# Reshaping a nanobody against a DUF7344 protein

The target is a DUF7344 domain-containing protein from Haloferacales: MEQQTNSVTTSTALELLKNPCRKALLQQLILVEQQPVHLDHLIGLLPDGNSPEAQAQLKTELHHIHLPKLADADVIAYNQTDETISYRSTRKIEKLIDFIDTSL

The starting binder was a 120-residue nanobody: QVQLQESGGGLVQPGGSLRLSCTASESIRRFFIMGWYRQISGKERELVARILTSSDVADYSDSVKGRFTITRDNTKNTVYLQMNSLKRGDTAVYYCNADTNDDERPENIWGQGTQVTVSS

Predicted starting complex, target first:
Amino acid sequence: MEQQTNSVTTSTALELLKNPCRKALLQQLILVEQQPVHLDHLIGLLPDGNSPEAQAQLKTELHHIHLPKLADADVIAYNQTDETISYRSTRKIEKLIDFIDTSL
Amino acid sequence: QVQLQESGGGLVQPGGSLRLSCTASESIRRFFIMGWYRQISGKERELVARILTSSDVADYSDSVKGRFTITRDNTKNTVYLQMNSLKRGDTAVYYCNADTNDDERPENIWGQGTQVTVSS
Repeated sequence: MEQQTNSVTTSTALELLKNPCRKALLQQLILVEQQPVHLDHLIGLLPDGNSPEAQAQLKTELHHIHLPKLADADVIAYNQTDETISYRSTRKIEKLIDFIDTSL
Repeated sequence: QVQLQESGGGLVQPGGSLRLSCTASESIRRFFIMGWYRQISGKERELVARILTSSDVADYSDSVKGRFTITRDNTKNTVYLQMNSLKRGDTAVYYCNADTNDDERPENIWGQGTQVTVSS
């Protein structure tokens, strides 16, 4: 039946990027050299992760909301047992991030 | 076509600082990621730091984190590497690298390198 591609639709990509937390997470994942990367490492790099309380809240939101959305779109691979994340190179996501940051 | 020119290398004592510059022959907004790599004699080239050219989000290797800072100045088409608290182990040829976000003409561009020597 279907030609399942590894690419995300434009509508899905825009939905993912409308949330500042997901956008910031993806920006860090694009740059991190060693992957898979531990979730706690990424939380320490995000703007809202500057206190233990803020990090715990952010981790809860990532685990329940943001990482599932990104994984369902095949933009990341999330190993929940190890709490590790790998970015799946997605050119459309990268182009949209670049456009948002340069043109808007 | 696009050329990257590194400058700012030299001889410095341990604990000293240097600032490397990498100037592109075109606007760096043409690139998605720019960064600095280094080759320590007898080893493979390794990542030092990378930056998104549109947003200043940056990442660093563990060996330089807290000591080196990558920045950009789009008006000068230049990316900088500020290197503080230099150690003898930082001695290497430092290379600038740029990667395009252009599906039609993907390019990965390297500079010629600049020598940094940390020695007393």

The site was mostly helical, with target L31 lying among binder I33, R50, L52, V57 and D59. Nearby, binder F32 and S54 reached an acidic stretch around target E94 and D98, while binder D103 met the basic R91 and K95 of the target.

All structures and outcomes here were computed, and none came from an assay. Residues are numbered sequentially along each chain, without an antibody numbering scheme, and every replacement is in the binder.

## 1. R29I

With R29I in the binder, predicted affinity held about level. Arginine and isoleucine both only grazed target T102, suggesting that little depended on this CDR1 side chain. The starting sequence remained the working design.

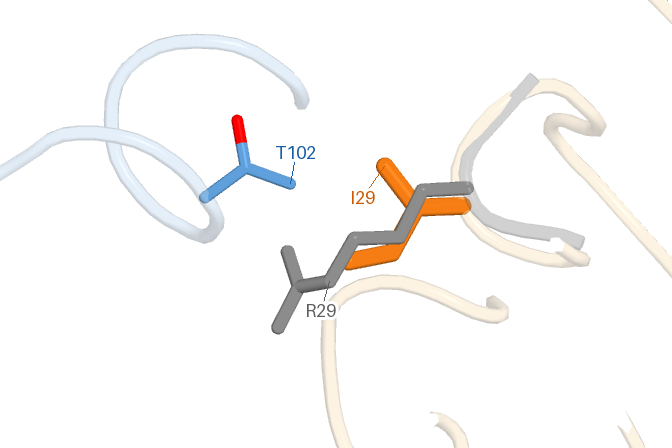
R29I beside target T102, with the old side chain gray, the new one orange and target residues blue. The close-ups each come from a single predicted structure, whose polar contacts are dashed; the text follows the consensus of the predictions, so the two can differ.

## 2. I33P

The predicted consequence of I33P was weaker binding. Proline still rested against target L31, as isoleucine had, so the contacts do not explain the loss, though its ring may have constrained the CDR1 backbone. I33 stayed.

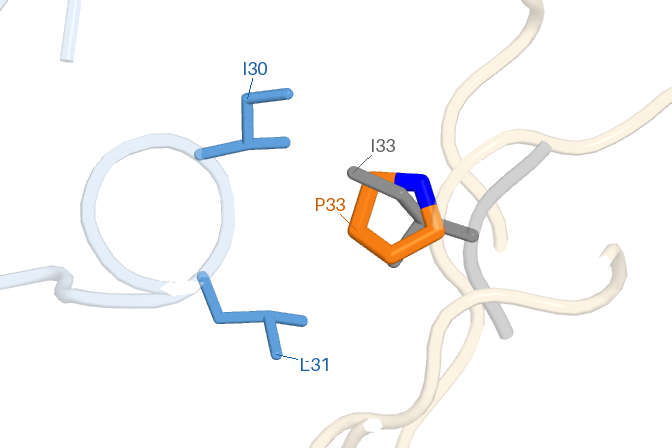
I33P with target I30 and L31.

## 3. D59L

On this prediction, D59L would make binding much stronger. In CDR2, aspartate had pressed a charge against target L31 and V32. Leucine kept those neighbors and reached target L45, probably a better match for this hydrophobic patch. Binder Y37 also gained a hydrogen bond to target E33, while binder V57 lost touch with target L31. This mutant became the working design.

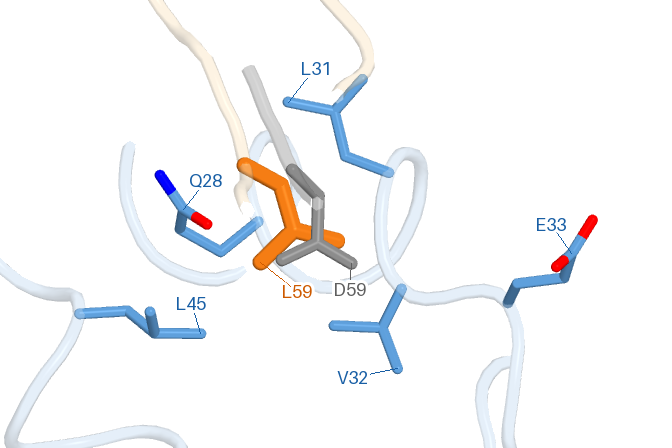
D59L among target Q28, L31, V32, E33 and L45.

## 4. L52W

Relative to the working design, L52W was predicted to bind far worse. The CDR2 leucine had sat against target Q27 and L31, but the tryptophan mutant could not be placed reliably. The larger ring may have been hard to accommodate in this version of the binder. Leucine stayed.

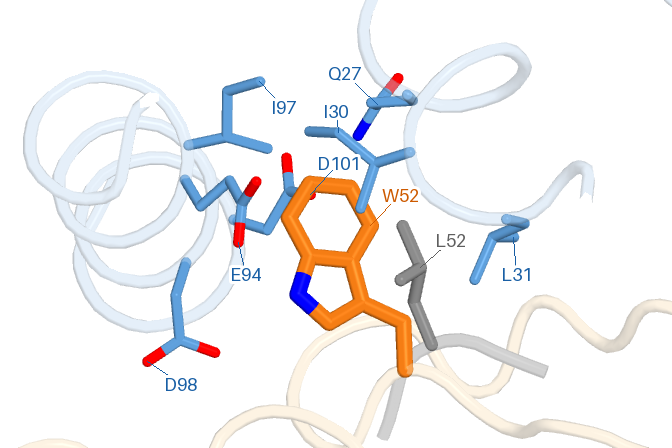
L52W with target Q27, I30, L31, E94, I97, D98 and D101.

## 5. I51S

In the I51S mutant, the modelled interaction was strengthened. Both side chains merely brushed target L31, and the gains came elsewhere: binder R50 formed a salt bridge with target E33, and binder N101 a hydrogen bond with target E94. The smaller residue may have let the loops settle differently. I51S joined the working design.

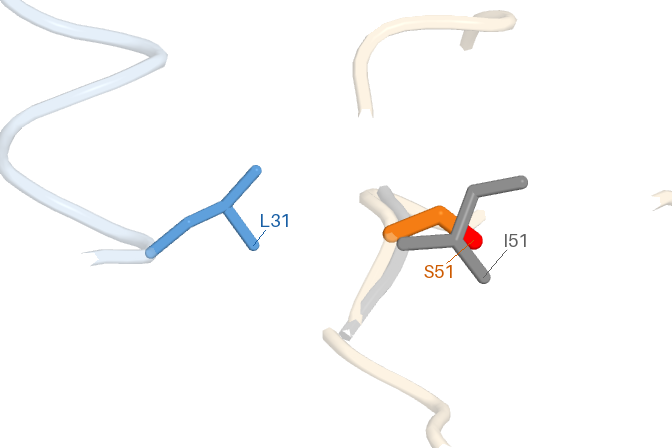
I51S beside target L31.

## 6. F32Y+R50Y+L59V

With F32Y+R50Y+L59V present, the binder's hold was expected to loosen sharply. Binder F32 had lain against target I30 and E94, R50 had bonded to the target's L31 backbone and E33 side chain, and L59 had covered the hydrophobic patch. No dependable pose emerged. Tyrosine cannot reproduce arginine's salt bridge and valine has less reach than leucine, but neither could be blamed alone. All were dropped.

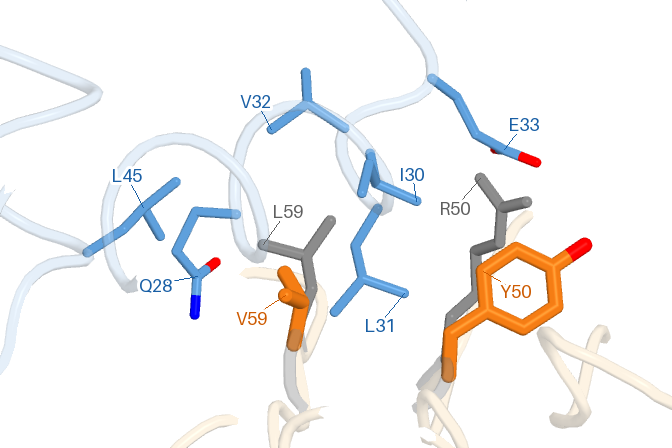
R50Y and L59V laid onto the earlier design's pose, with target Q28, I30, L31, V32, E33 and L45.

## 7. F32H+L59V+D103Y

When F32H+L59V+D103Y went into the binder, predicted affinity fell. Histidine traded phenylalanine's packing for hydrogen bonds to target E94 and D98. Tyrosine gave up the salt bridge to target R91, instead leaning on target R91 and K95 and bonding to D98. Valine kept target L31 but lost V32 and L45, and the binder's A58 backbone lost its bond to target Q28.

The new polar contacts apparently did not offset the losses, although the replacements' individual effects could not be separated. None was kept.

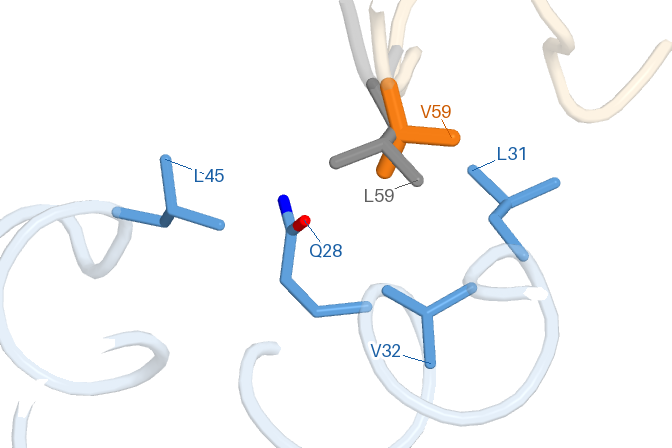
L59V with target Q28, L31, V32 and L45.

## 8. L52E+V57T+D103L

The computed consequence of L52E+V57T+D103L was greatly weakened binding. The mutant had no trustworthy placement. It introduced a charge where leucine had met target Q27 and L31, added a hydroxyl where valine had met target Q27, and removed the acid paired with target R91. Any of these could have contributed, and the working design stood.

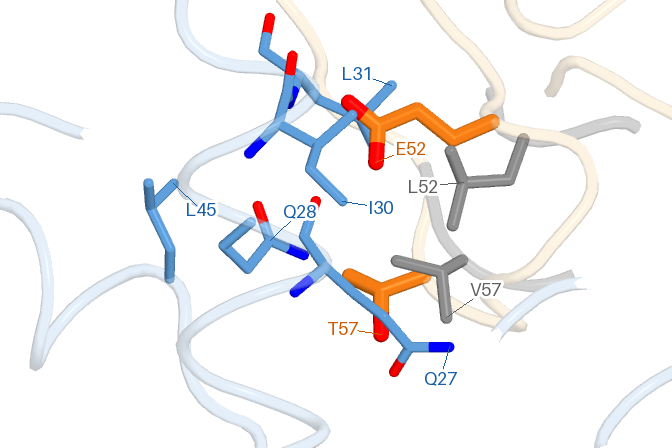
L52E and V57T laid onto the earlier design's pose, with target Q27, Q28, I30, L31 and L45.

## 9. L52W+D99R+T100S

On this prediction, L52W+D99R+T100S would make binding stronger. Tryptophan kept leucine's contacts with target Q27 and L31, extended to I30 and I97, and hydrogen-bonded to the Q27 backbone. In CDR3, R99 and S100 only skimmed target I30 and R91 respectively, where their predecessors had made no lasting contact. Binder D103 gained a salt bridge to target K95. Meanwhile, binder F32, R50 and N101 lost their links to target I30, E33 and E94, respectively.

L52W had fared badly in mutant 4, so I51S, the CDR3 replacements or both may have helped the ring fit. No single replacement can take the credit, and all three entered the working design.

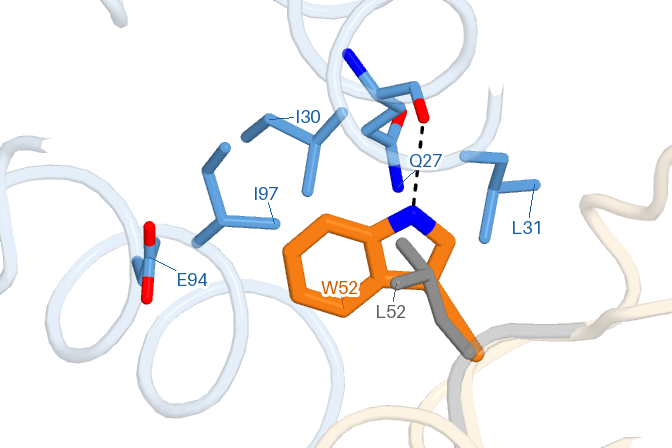
L52W among target Q27, I30, L31, E94 and I97.

## 10. N101P

Relative to the working design, N101P was predicted to bind about the same. Asparagine had lightly touched target R91 and K95. Proline made a backbone hydrogen bond to target R91 and rested on E94, but binder D103 lost its bridge to target K95. These changes may have cancelled out, and N101 stayed.

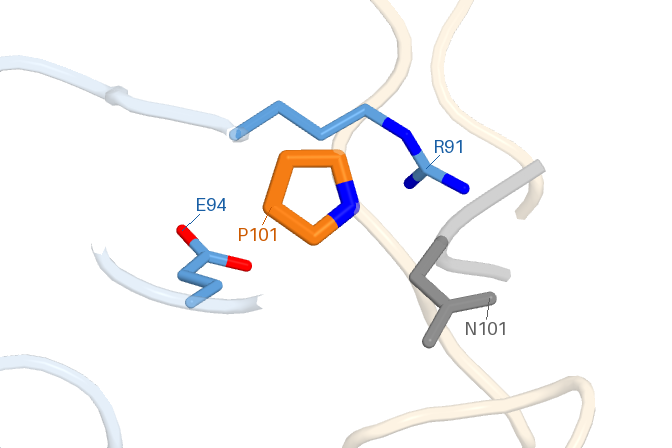
N101P near target R91 and E94, with the old binder laid onto the new pose.

## 11. R29N+R50Y+S54D

In the R29N+R50Y+S54D mutant, the modelled interaction was severely weakened. Binder R29 had by now been hydrogen-bonding to target T102, R50 to the target's L31 backbone, and S54 had been lying against target D98. The mutant's position was too uncertain to read new contacts. Lost arginine bonds and repulsion between aspartates were both plausible causes. It was set aside.

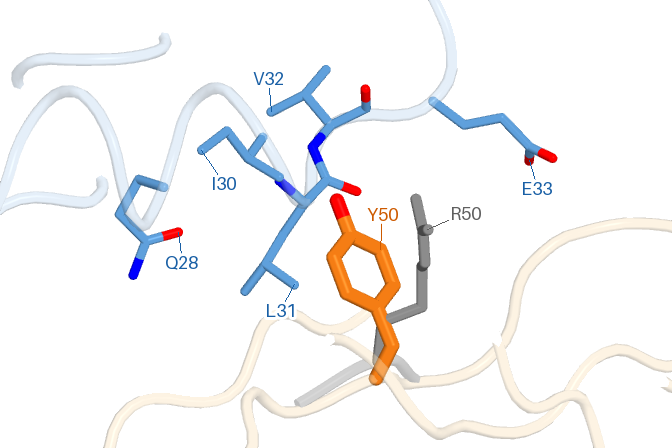
R50Y laid onto the earlier design's pose, with target Q28, I30, L31, V32 and E33.

## 12. D103N

With D103N present, the binder's hold was expected to stay about the same. Salt bridges to target R91 and K95 gave way to a hydrogen bond and packing with R91, while binder R29 sat less closely against target T102. A neutral polar group seemed sufficient here, but the working design kept D103.

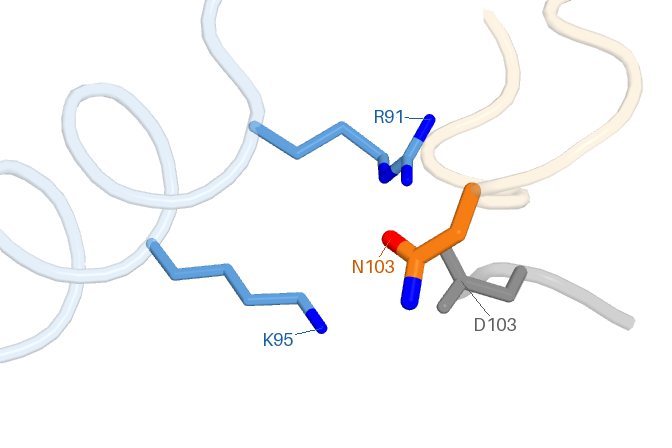
D103N with target R91 and K95.

## 13. S54D

When S54D alone went into the binder, predicted affinity fell steeply. Serine had nestled against target D98, whereas aspartate yielded no credible pose. With target E94 and D101 also nearby, charge repulsion was a likely cause. This replacement could by itself have accounted for the result of mutant 11. S54 stayed.

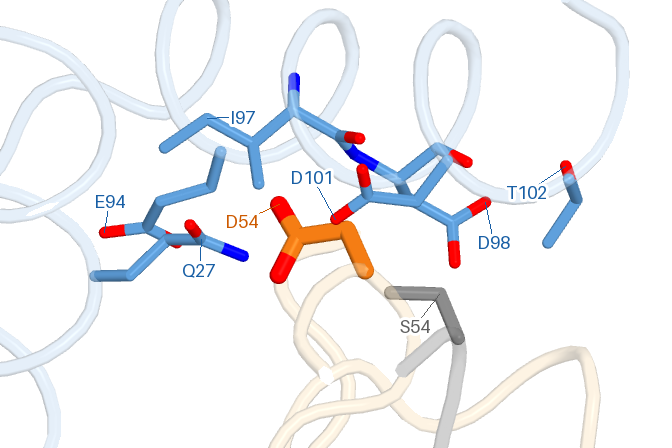
S54D laid onto the earlier design's pose, with target Q27, E94, I97, D98, D101 and T102.

## 14. S54G+S55I+V57A

The predicted consequence of S54G+S55I+V57A was much weaker binding. Glycine lost serine's contact with target D98 and only brushed D101, while isoleucine stayed against target D101 as S55 had. Alanine exchanged valine's firm contact with target Q27 for glancing ones with Q27, Q28 and L31. Although binder N101 gained hydrogen bonds to target R91, the thinner CDR2 surface probably mattered more. The set was discarded.

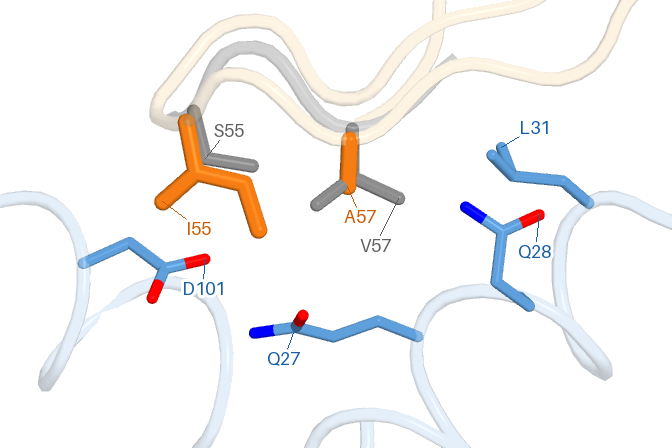
S55I and V57A with target Q27, Q28, L31 and D101.

## 15. I28L+S100N+N101I

On this prediction, I28L+S100N+N101I would make binding little different. Binder position 28 stayed clear of the target, position 100 still skimmed target R91, and position 101 still skimmed target R91 and K95. Binder S55 lost contact with target D101. These peripheral positions seemed tolerant, and the working design was unchanged.

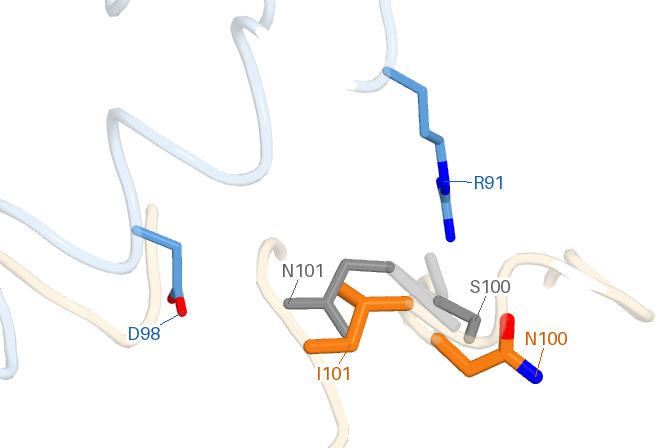
N101I and S100N with target R91 and D98.

## 16. T53V

Relative to the working design, T53V was predicted to bind about equally well. Neither threonine nor the similarly shaped valine made persistent contact with the target, which probably explains the tie. T53 stayed.

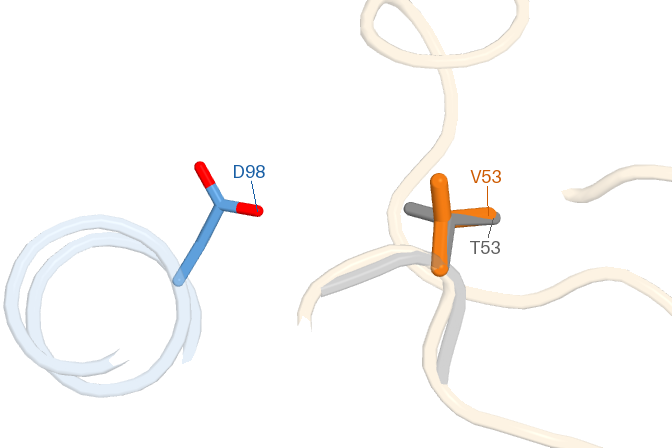
T53V with target D98.

## The final design

Mutant 9 was the best overall, carrying I51S+L52W+D59L+D99R+T100S. It had a confidently modelled interface and was predicted to bind far better than the start.

Its sequence was: QVQLQESGGGLVQPGGSLRLSCTASESIRRFFIMGWYRQISGKERELVARSWTSSDVALYSDSVKGRFTITRDNTKNTVYLQMNSLKRGDTAVYYCNARSNDDERPENIWGQGTQVTVSS

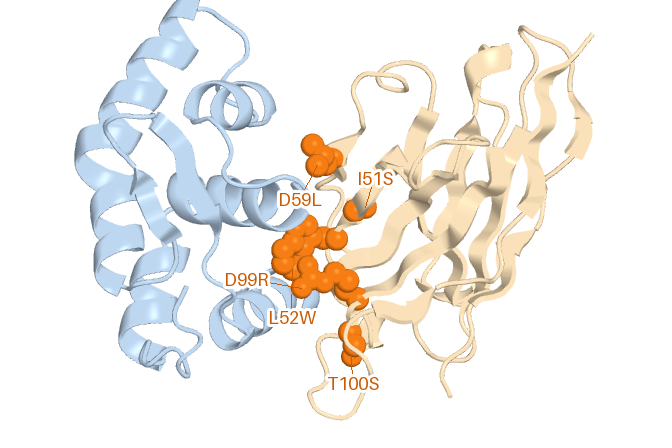
The final complex, with the target pale blue, the binder pale orange and side chains that differ from the start as orange spheres.

## What this target wants

The predictions favor hydrophobic coverage around target L31. The clearest gain came from leucine at binder position 59, reaching target V32 and L45, and isoleucine was preferred to proline at binder 33. Tryptophan at binder 52 extended the coverage to target I30 and I97, but was favored only alongside S51, R99 and S100.

Polar contacts framed this core: binder R50 to the target's L31 backbone, binder Y37 to target E33, and the binder's A58 backbone to target Q28. Binder 103 could be aspartate or asparagine opposite target R91, and serine suited binder 54 beside target D98.

The predictions argue against an acid at binder 54 or 59. Shortening binder L59 or V57, or replacing F32 or R50, also accompanied losses, though only in combination with other replacements. Binder positions 28, 29, 53, 100 and 101 appeared to leave more freedom.